# Designing a minibinder against ribosomal protein bS6

The target is bS6, a protein of the bacterial small ribosomal subunit, and the starting design is a 76-residue minibinder.

Target sequence: MPNYELVVIYDPFLQDADYAAELERLKELISRRGGEVSNVDVWGRRRLAYPISKKLEGYYVVASFSGNIPGKDLADVQRTLRLNENVLRVMLTRMPEIKKSKAKKAEKPAKVEVETRSAGDAGAAAFGSAE

Starting design: GNYISPRQLAIDVALLLGPDGDLPEIIDDNNYYYVKVPDVSKSVREQILKLPIKADNVRIYYSKEEGQWYVRIRKQ

Predicted starting complex, target first:
């Protein structure tokens, strides 16, 4: 049975009652499309890695669900949430049947490693950006 | 703290740098999140350096076998 993860980032300035109502609506929306919600992980209000709609925070909810759901119904869930004024972002991920491969574990960048906030990794920045 | 958790960072990177209009691909390994991203040679480096991340936990690399750029985030 296919498994899905749906991340919804809500407006950070709603009231607690509004979040509770949004959580119920989210579960209902998934269930109406044939999804069986197994978990709703409320992360709450968090600093965004980048601004969205000029907001620096978002209220994160991660819903886990499963079901044999037609693609059109999955798209409808996402579209409904994107039309919701209280939703900043929606991300649906199918639990991929990607085989864990040794290439992923053994792979080193063939090119540039990103310099982190630790200035001590100047060696990683010594390469060229030759393509 | 001020840092974003590895799981949140993977989500935020996927929403920022992933393919337009399609489901982002995040690969969840025991030790890492891998976010498939488009060509990351210049613009992506600058964007990632501006993120509120803990140093040493984020890597960008190109898999020649797959022809695919990744952002790898340590779960810790």
């Amino acid at each position: 049975m296919p498994n899905y993860e749906l991340v919804v980032i809500y407006d950070p300035f709603l009231q607690d009652a509004d979040y509770a109502a949004e959580l119920e609506r989210l579960k209902e929306l998934i269930s109406r499309r044939g999804g069986e919600v197994s978990n709703v992980d409320v992360w709450g209000r968090r600093r965004l890695a980048y601004p969205i709609s000029k907001k620096l925070e978002g209220y994160y909810v991660v819903a886990s669900f499963s079901g044999n759901i037609p693609g059109k119904d999955l798209a409808d869930v996402q579209r409904t949430l994107r039309l919701n004024e209280n939703v900043l972002r929606v991300m649906l991920t199918r639990m991929p049947e990607i085989k864990k491969s040794k290439a992923k574990k053994a792979e080193k960048p063939a090119k540039v490693e990103v310099e982190t906030r630790s200035a001590g990794d100047a060696g990683a920045a010594a390469f060229g950006s030759a393509e | 703290g001020n840092y974003i958790s590895p799981r949140q960072l993977a989500i935020d990177v996927a929403l920022l740098l992933g393919p337009d209009g399609d489901l982002p691909e995040i690969i969840d390994d025991n030790n890492y999140y891998y976010v498939k991203v488009p060509d990351v040679s210049k613009s992506v480096r600058e964007q990632i350096l501006k993120l509120p991340i803990k140093a040493d936990n984020v890597r960008i690399y190109y898999s020649k076998e797959e022809g695919q750029w990744y952002v790898r985030i340590r779960k810790q």

All structures and binding effects here come from computer prediction, so they are plausible estimates rather than measurements.

The binder's first helix lies across the target's β-sheet and an adjoining loop. Binder R7 forms a salt bridge with target E5, Q8 and D12 hydrogen-bond to target Y60, and I11 and L15 cover target M91. The binder's second helix and strands meet the target's C-terminal tail.

Each candidate carries mutations in the binder and is compared with the parent sequence, the best design up to that point.

## G21S and L23M

Both positions lie in a binder loop. G21 has no stable contact with the target, and L23 rests against target L92.

The pair leaves the design a stronger predicted binder, and it becomes the parent sequence. The binder repositions, and M23 reaches target Y4, L92, T93 and R94, while S21 stays free. Methionine's longer, flexible chain may suit this patch, although the two mutations are not separated.

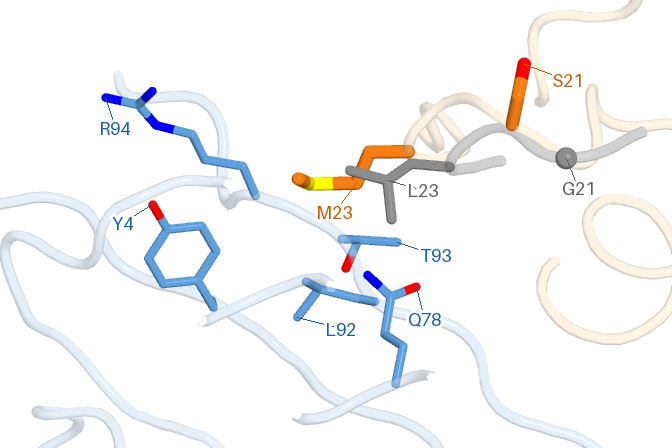
L23M and G21S near target Y4, L92, T93 and R94, with old side chains gray, new ones orange and target residues blue. The close-ups each come from a single predicted structure, whose polar contacts are dashed; the text counts only contacts that most of the models share.

## Y61I

Y61, in the binder's third strand, only grazes target V112.

Y61I is predicted to be favorable for binding and is carried forward. The binding geometry changes, and I61 lies against target E113. Isoleucine is compact and favors strands, so it may let the tail settle alongside more easily than an aromatic ring does.

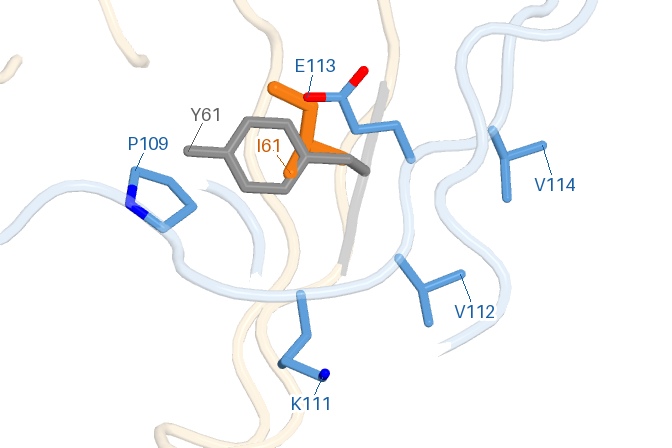
Y61I near target V112, E113 and V114, with the old binder laid onto the new pose.

## I4V, R7M, I53F and K54F

Binder I4 contacts target A49, and R7 pairs with target E5 while leaning on W43. In the second helix, I53 skims target R117 and K54 has no lasting partner.

The sequence containing these mutations is predicted to bind far more loosely and is dropped. No reliable complex emerges. Methionine cannot form the salt bridge, a plausible cause, but any of the four could contribute.

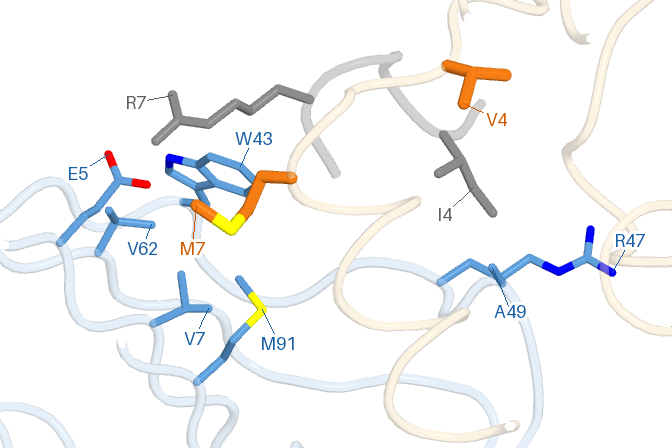
R7M and I4V near target E5, W43 and A49, with the variant laid onto the earlier pose.

## R7Y, K54I, Y62A and E65A

Binder R7 engages target E5 and W43, and K54 is free. Y62, in the third strand, shares a backbone hydrogen bond with target V112, and loop residue E65 brushes target K111.

Against the parent sequence, the predicted outcome is a large loss, and the binder cannot be placed with confidence. Again the charge at position 7 is gone, though removing the Y62 ring might also loosen the binder's fold.

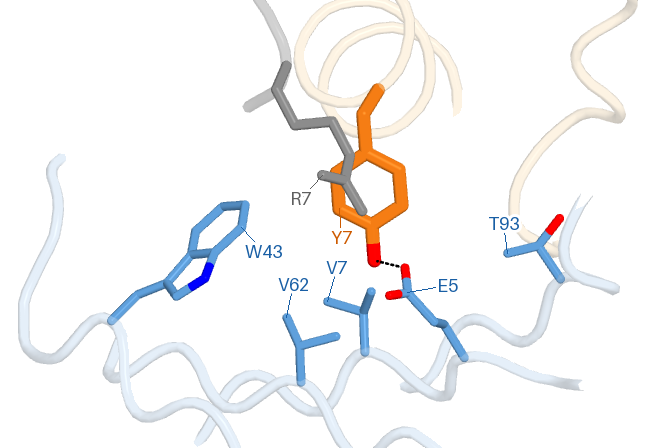
R7Y beside target E5, V7 and W43.

## N2P and A55Y

Near the binder's N-terminus, N2 hydrogen-bonds to target R47. Loop residue A55 sits against target R117 and S118.

These mutations leave the design a weaker predicted binder and are discarded. The binder shifts, with P2 only grazing R47 and Y55 only grazing R117. Proline lacks asparagine's hydrogen-bonding amide, and tyrosine may be too large for the space alanine filled.

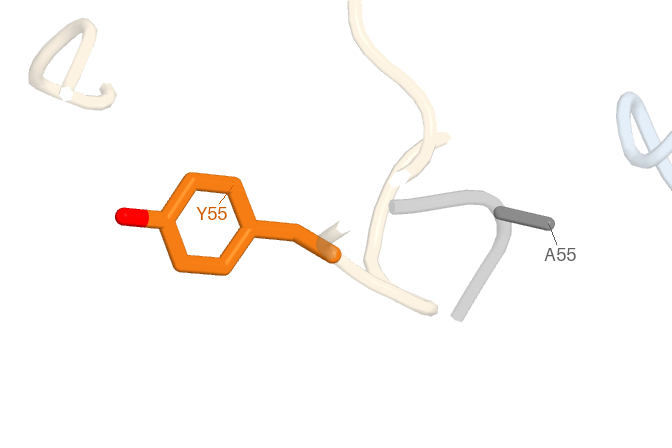
A55Y, with the old binder laid onto the new pose and no target residue close enough to draw.

## G18R, E25P, P52V and K54E

Of these binder residues, only P52, in the second helix, touches the target, at A49. K54 and loop residues G18 and E25 have no regular partners.

The combination is predicted to be favorable for binding and becomes the parent sequence. In the adjusted complex, V52 meets target R117, while the other new side chains stay free. Binder I26, I27 and V37 gain contacts with target M91, E107 and F127, respectively, and M23 loses target T93. The benefit may come indirectly from reshaping the binder, with no single mutation identifiable as the cause.

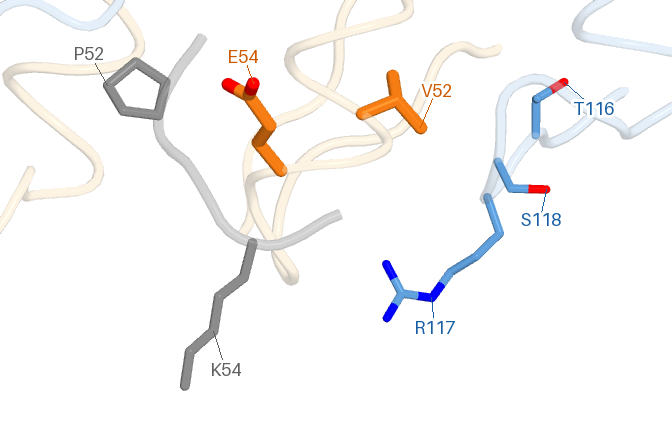
P52V and K54E near target T116, R117 and S118, with the old binder laid onto the new pose.

## A14K and V37I

A14, in the first helix, lightly touches target M91. Loop residue V37 rests on target F127.

This candidate is predicted to bind much more loosely and is rejected. K14 contacts M91 and hydrogen-bonds to target T93, and I37 keeps F127. However, binder P24 and I26 lose M91, and D12 no longer lies against target Y50. Lysine may displace better hydrophobic contacts, or isoleucine may crowd F127.

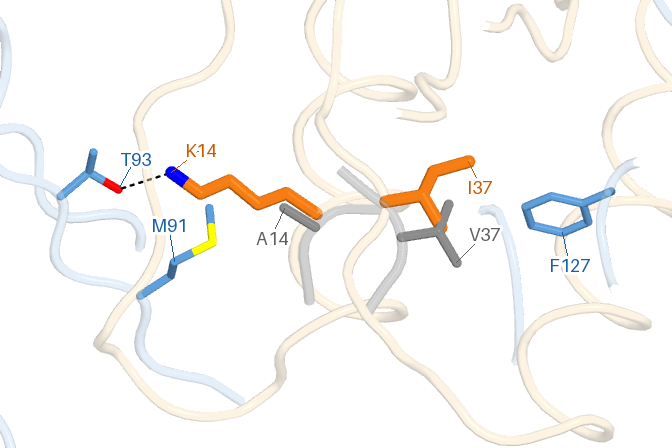
A14K and V37I with target M91, T93 and F127.

## Y3I, I4L, M23F and D39P

All four lie in binder loops. Y3 is free, I4 contacts target A49, M23 contacts target L92 and R94, and D39 skims target E131.

The predicted outcome is a loss, so the parent sequence stays. L4 adds target R47, F23 adds target Y4, and binder V40 gains a backbone hydrogen bond to target G128. These added contacts do not explain the decline.

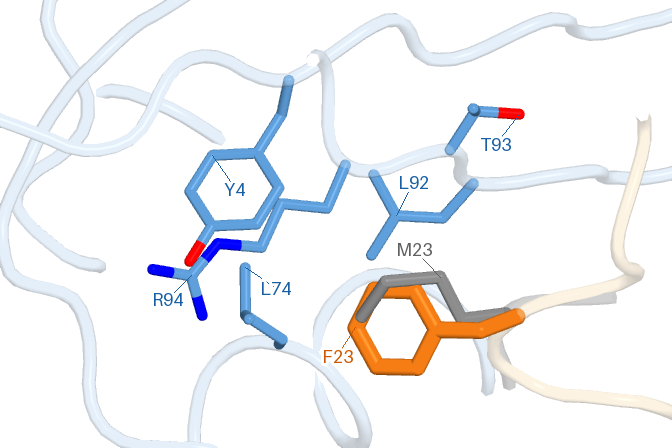
M23F among target Y4, L92, T93 and R94.

## D28Q and I53R

D28, in the binder's first strand, has no stable partner. I53, in the second helix, grazes target A119.

The pair leaves the design a stronger predicted binder and is carried forward. Q28 brushes target E107, and R53 still only grazes A119, so contacts explain little. Removing a negative charge and adding a positive one may suit the glutamate-rich stretch of the tail.

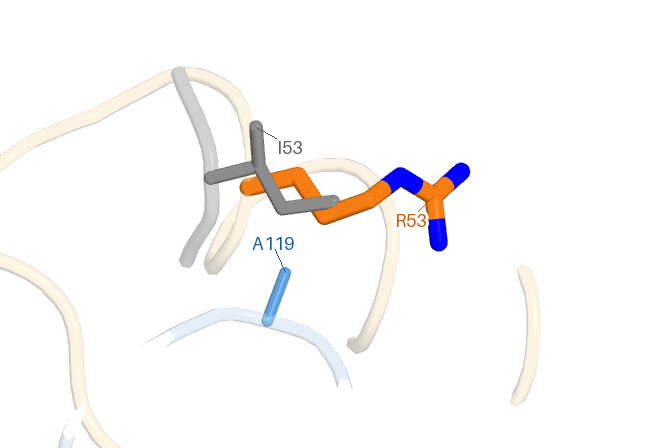
I53R beside target A119.

## R7P and R72Q

Both binder arginines form salt bridges: R7 with target E5, and R72, in the fourth strand, with target E115. R7 also leans on target W43.

The pair is predicted to be strongly unfavorable for binding and is dropped. Neither replacement holds a contact with the target. Besides giving up the charge, proline may distort the start of the first helix.

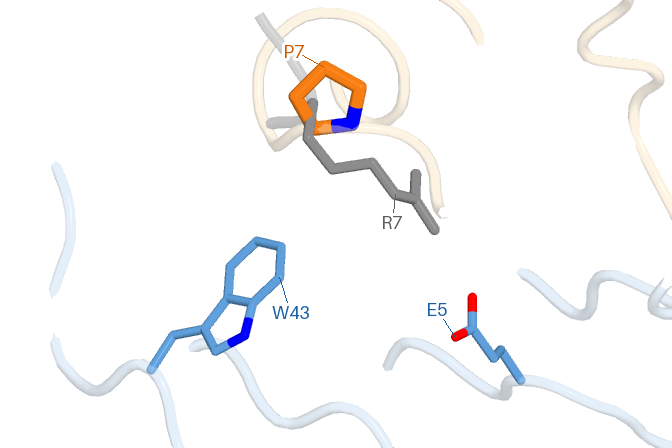
R7P near target E5 and W43.

## Q8F and L16V

In the first helix, Q8 nestles among target W43, R46 and Y60, hydrogen-bonding to Y60 and the R47 backbone. L16 lies against target Y50 and hydrogen-bonds to it through the backbone.

This sequence is predicted to bind far more loosely and is set aside, with no dependable placement on the target. Phenylalanine cannot make glutamine's hydrogen bonds, and valine is shorter than leucine and less suited to a helix. Either could matter.

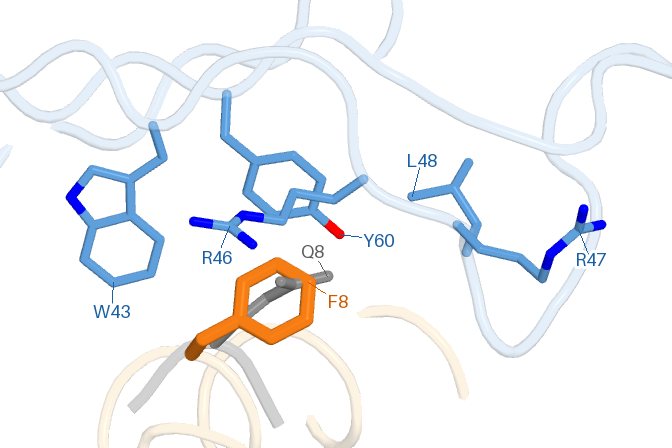
Q8F among target W43, R46, R47 and Y60.

## V37H

Binder V37 makes a hydrophobic contact with target F127.

Relative to the parent sequence, the predicted outcome is a large loss. H37 still touches F127, but binder R45 loses target A130, and P24 and I26 lose target M91. New contacts, including a salt bridge from binder R59 to target E115, do not compensate. This single mutation suggests that a larger, more polar side chain fits poorly here, and extra size could also have counted against V37I.

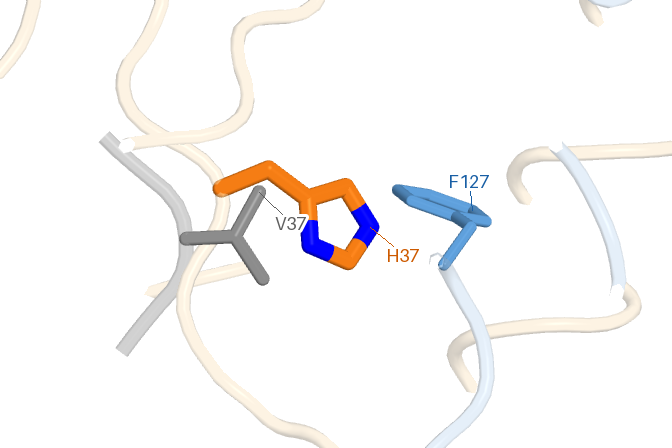
V37H against target F127.

## I27L and E65K

I27, in the first strand, contacts target E107, and loop residue E65 contacts target A110.

The mutations leave the design an about equally good predicted binder, so the parent sequence stays. L27 adds target K108, K65 eases away from A110, and binder R59 gains a hydrogen bond to the target's R117 backbone. These positions seem tolerant, unless opposing effects cancel.

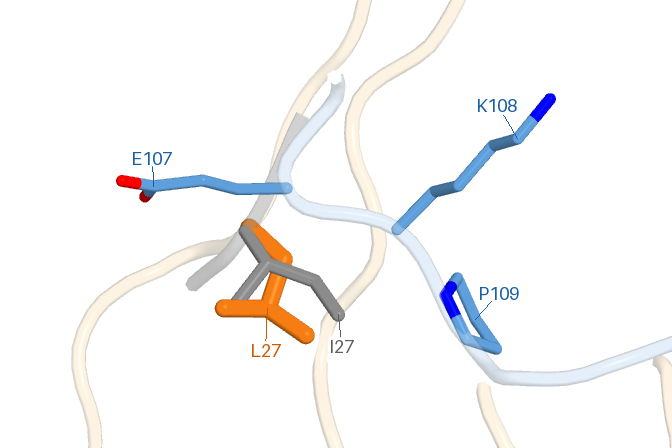
I27L near target E107, K108 and P109.

## N2P, D20P, P24N and I61F

In the binder's loops, N2 touches target R47, D20 forms a salt bridge with target R82, and P24 covers target M91. Strand residue I61 contacts target V112 and E115.

The set is predicted to be unfavorable for binding and is discarded. P2 only brushes R47, P20 loses the bridge, N24 moves to target R94, and F61 trades E115 for target P109. Binder Q8 also loses its hydrogen bond to target Y60. The result fits the earlier preference for isoleucine over a ring at position 61, but has several possible causes.

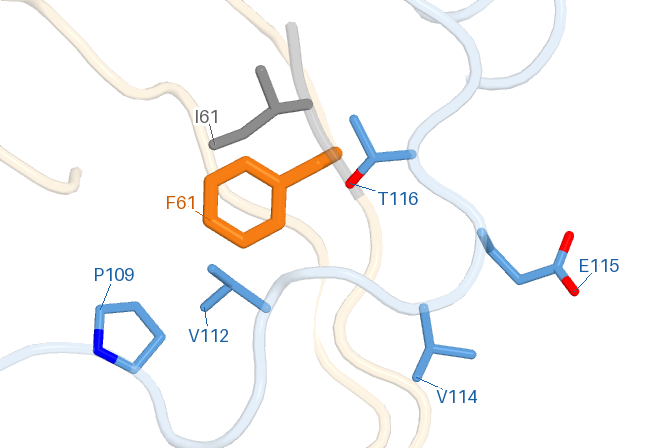
I61F near target P109, V112 and E115.

## R72N

Binder R72 reaches from the fourth strand to form a salt bridge with target E115.

The sequence containing R72N is predicted to bind about as tightly as before and is not adopted. The bridge disappears, and binder A55 gains a backbone hydrogen bond to target R117. The bridge therefore appears dispensable, which points to R7P as the likelier cause of the loss with R7P and R72Q.

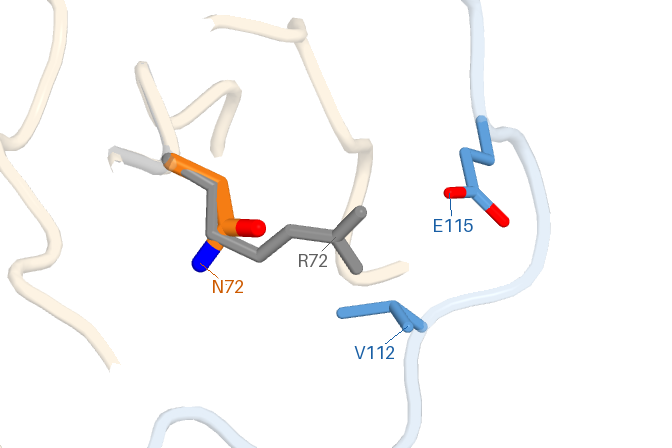
R72N near target V112 and E115.

## R7S, M23F, Y62E and S63D

Binder R7 engages target E5 and W43, and M23 contacts target Y4 and L92. In the third strand, Y62 shares a backbone hydrogen bond with target V114, and S63 skims target P109 and A110.

The predicted outcome is a large loss, and the parent sequence stands. S7 only grazes W43 and F23 only grazes target T93, although E62 keeps the backbone pairing. The missing E5 bridge is again a suspect, and the new acidic residues may repel the tail's glutamates.

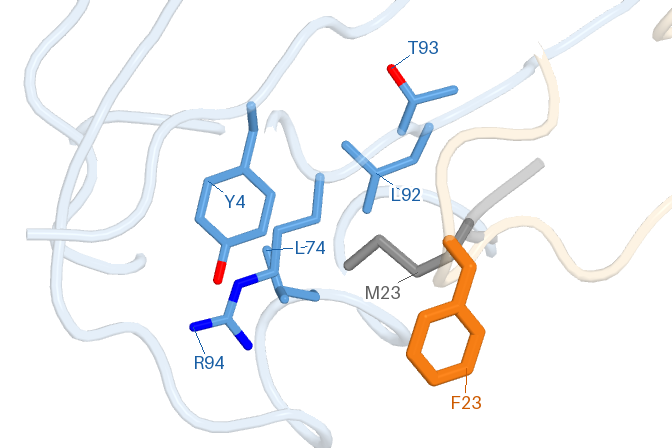
M23F near target Y4, L92 and T93.

## I11K and L15I

On the first helix, I11 sits among target V7, W43 and M91, and L15 contacts target R89 and M91.

The pair leaves the design a far weaker predicted binder and is rejected. Its position on the target becomes uncertain. Burying lysine's charge in a hydrophobic patch is the likeliest problem, though the β-branched I15 may also fit poorly.

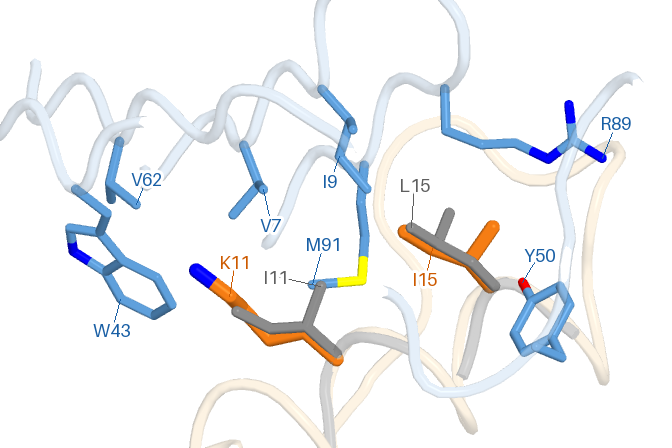
I11K and L15I near target V7, W43, R89 and M91, with the variant laid onto the earlier pose.

## Q8Y and D22E

Binder Q8 hydrogen-bonds to target Y60 and the R47 backbone, beside W43 and R46. Loop residue D22 lightly touches target Q78 and L92.

The pair is predicted to be strongly unfavorable for binding and is dropped. As with the Q8F candidate, no trustworthy complex forms. D22E is a conservative change, so the likelier explanation is that an aromatic ring cannot replace glutamine in this tight site.

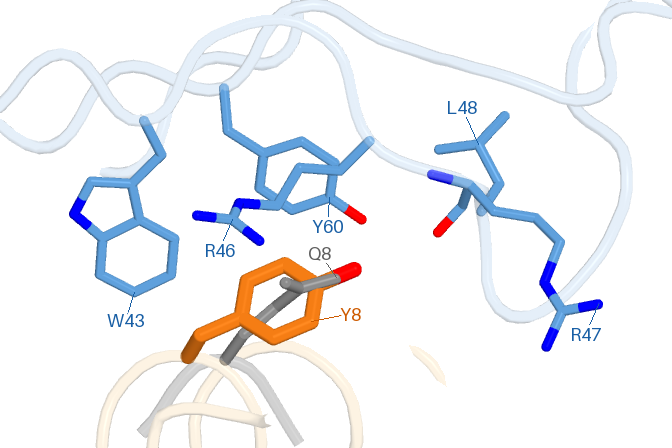
Q8Y among target W43, R46, R47 and Y60.

## V52A and R72Q

V52, in the second helix, grazes target T116, and R72 pairs with target E115.

This candidate is predicted to bind with essentially unchanged tightness, so the parent sequence stays. A52 brushes target R117, Q72 has no partner, and binder R59 takes up a salt bridge with E115. That replacement may cushion the change, and the result again suggests that R72 is optional.

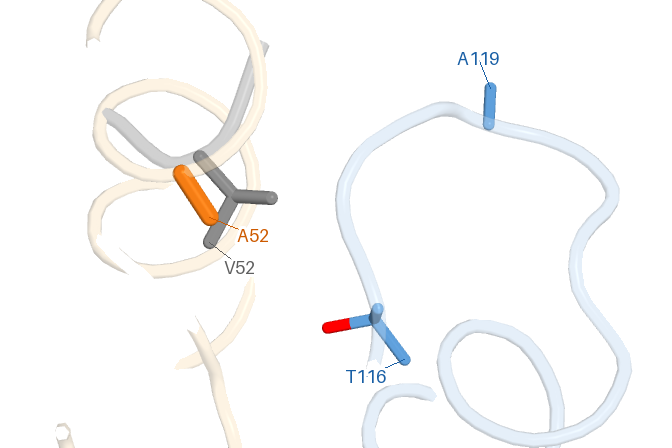
V52A near target T116 and A119.

## The final design

The best design is the candidate that introduced D28Q and I53R. It also carries G18R, G21S, L23M, E25P, P52V, K54E and Y61I. Its predicted binding is far better than that of the starting design, and its interface is modelled with confidence.

Final sequence: GNYISPRQLAIDVALLLRPDSDMPPIIQDNNYYYVKVPDVSKSVREQILKLVREADNVRIIYSKEEGQWYVRIRKQ

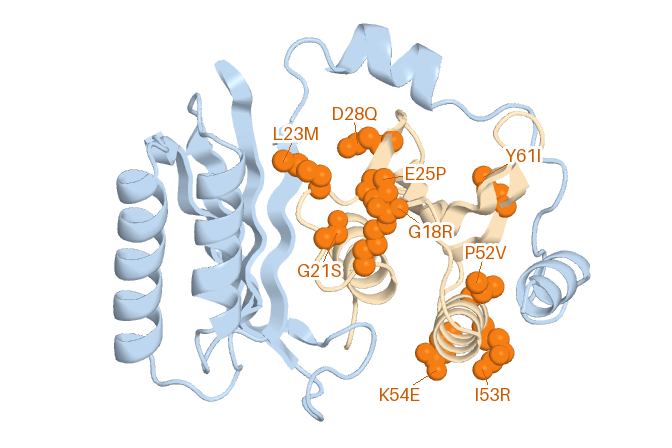
The final complex, with the target pale blue, the binder pale orange and side chains that differ from the start as orange spheres.

## What the predictions favor against bS6

The predictions favor keeping the first helix's contacts with the target's sheet: arginine at binder position 7 for target E5 and W43, glutamine at 8 for target Y60 and the R47 backbone, and hydrophobic residues at 11 and 15 over target M91. Binder D12 and L16 hold the target's loop around A49 and Y50. Every candidate that alters position 7, 8 or 11 fares far worse, although each also carries other mutations.

Next to the helix, the predictions favor methionine at binder position 23 against target Y4 and L92, with P24 and I26 covering M91. Along the target's tail, they favor isoleucine at 61, backbone pairing through 60 and 62, and a small hydrophobic valine at 37, which joins I48, L49 and W69 around target F127. Less negative charge near the tail may help, while positions 27, 52, 65 and 72 appear to tolerate the substitutions tried.

The changes to avoid, on these predictions, are loss of the arginine at 7, aromatic rings at 8 or 61, positive charges at 11 or 14, and extra bulk at 37. New contacts alone are a poor guide, because several candidates gain them and are still predicted to bind more weakly.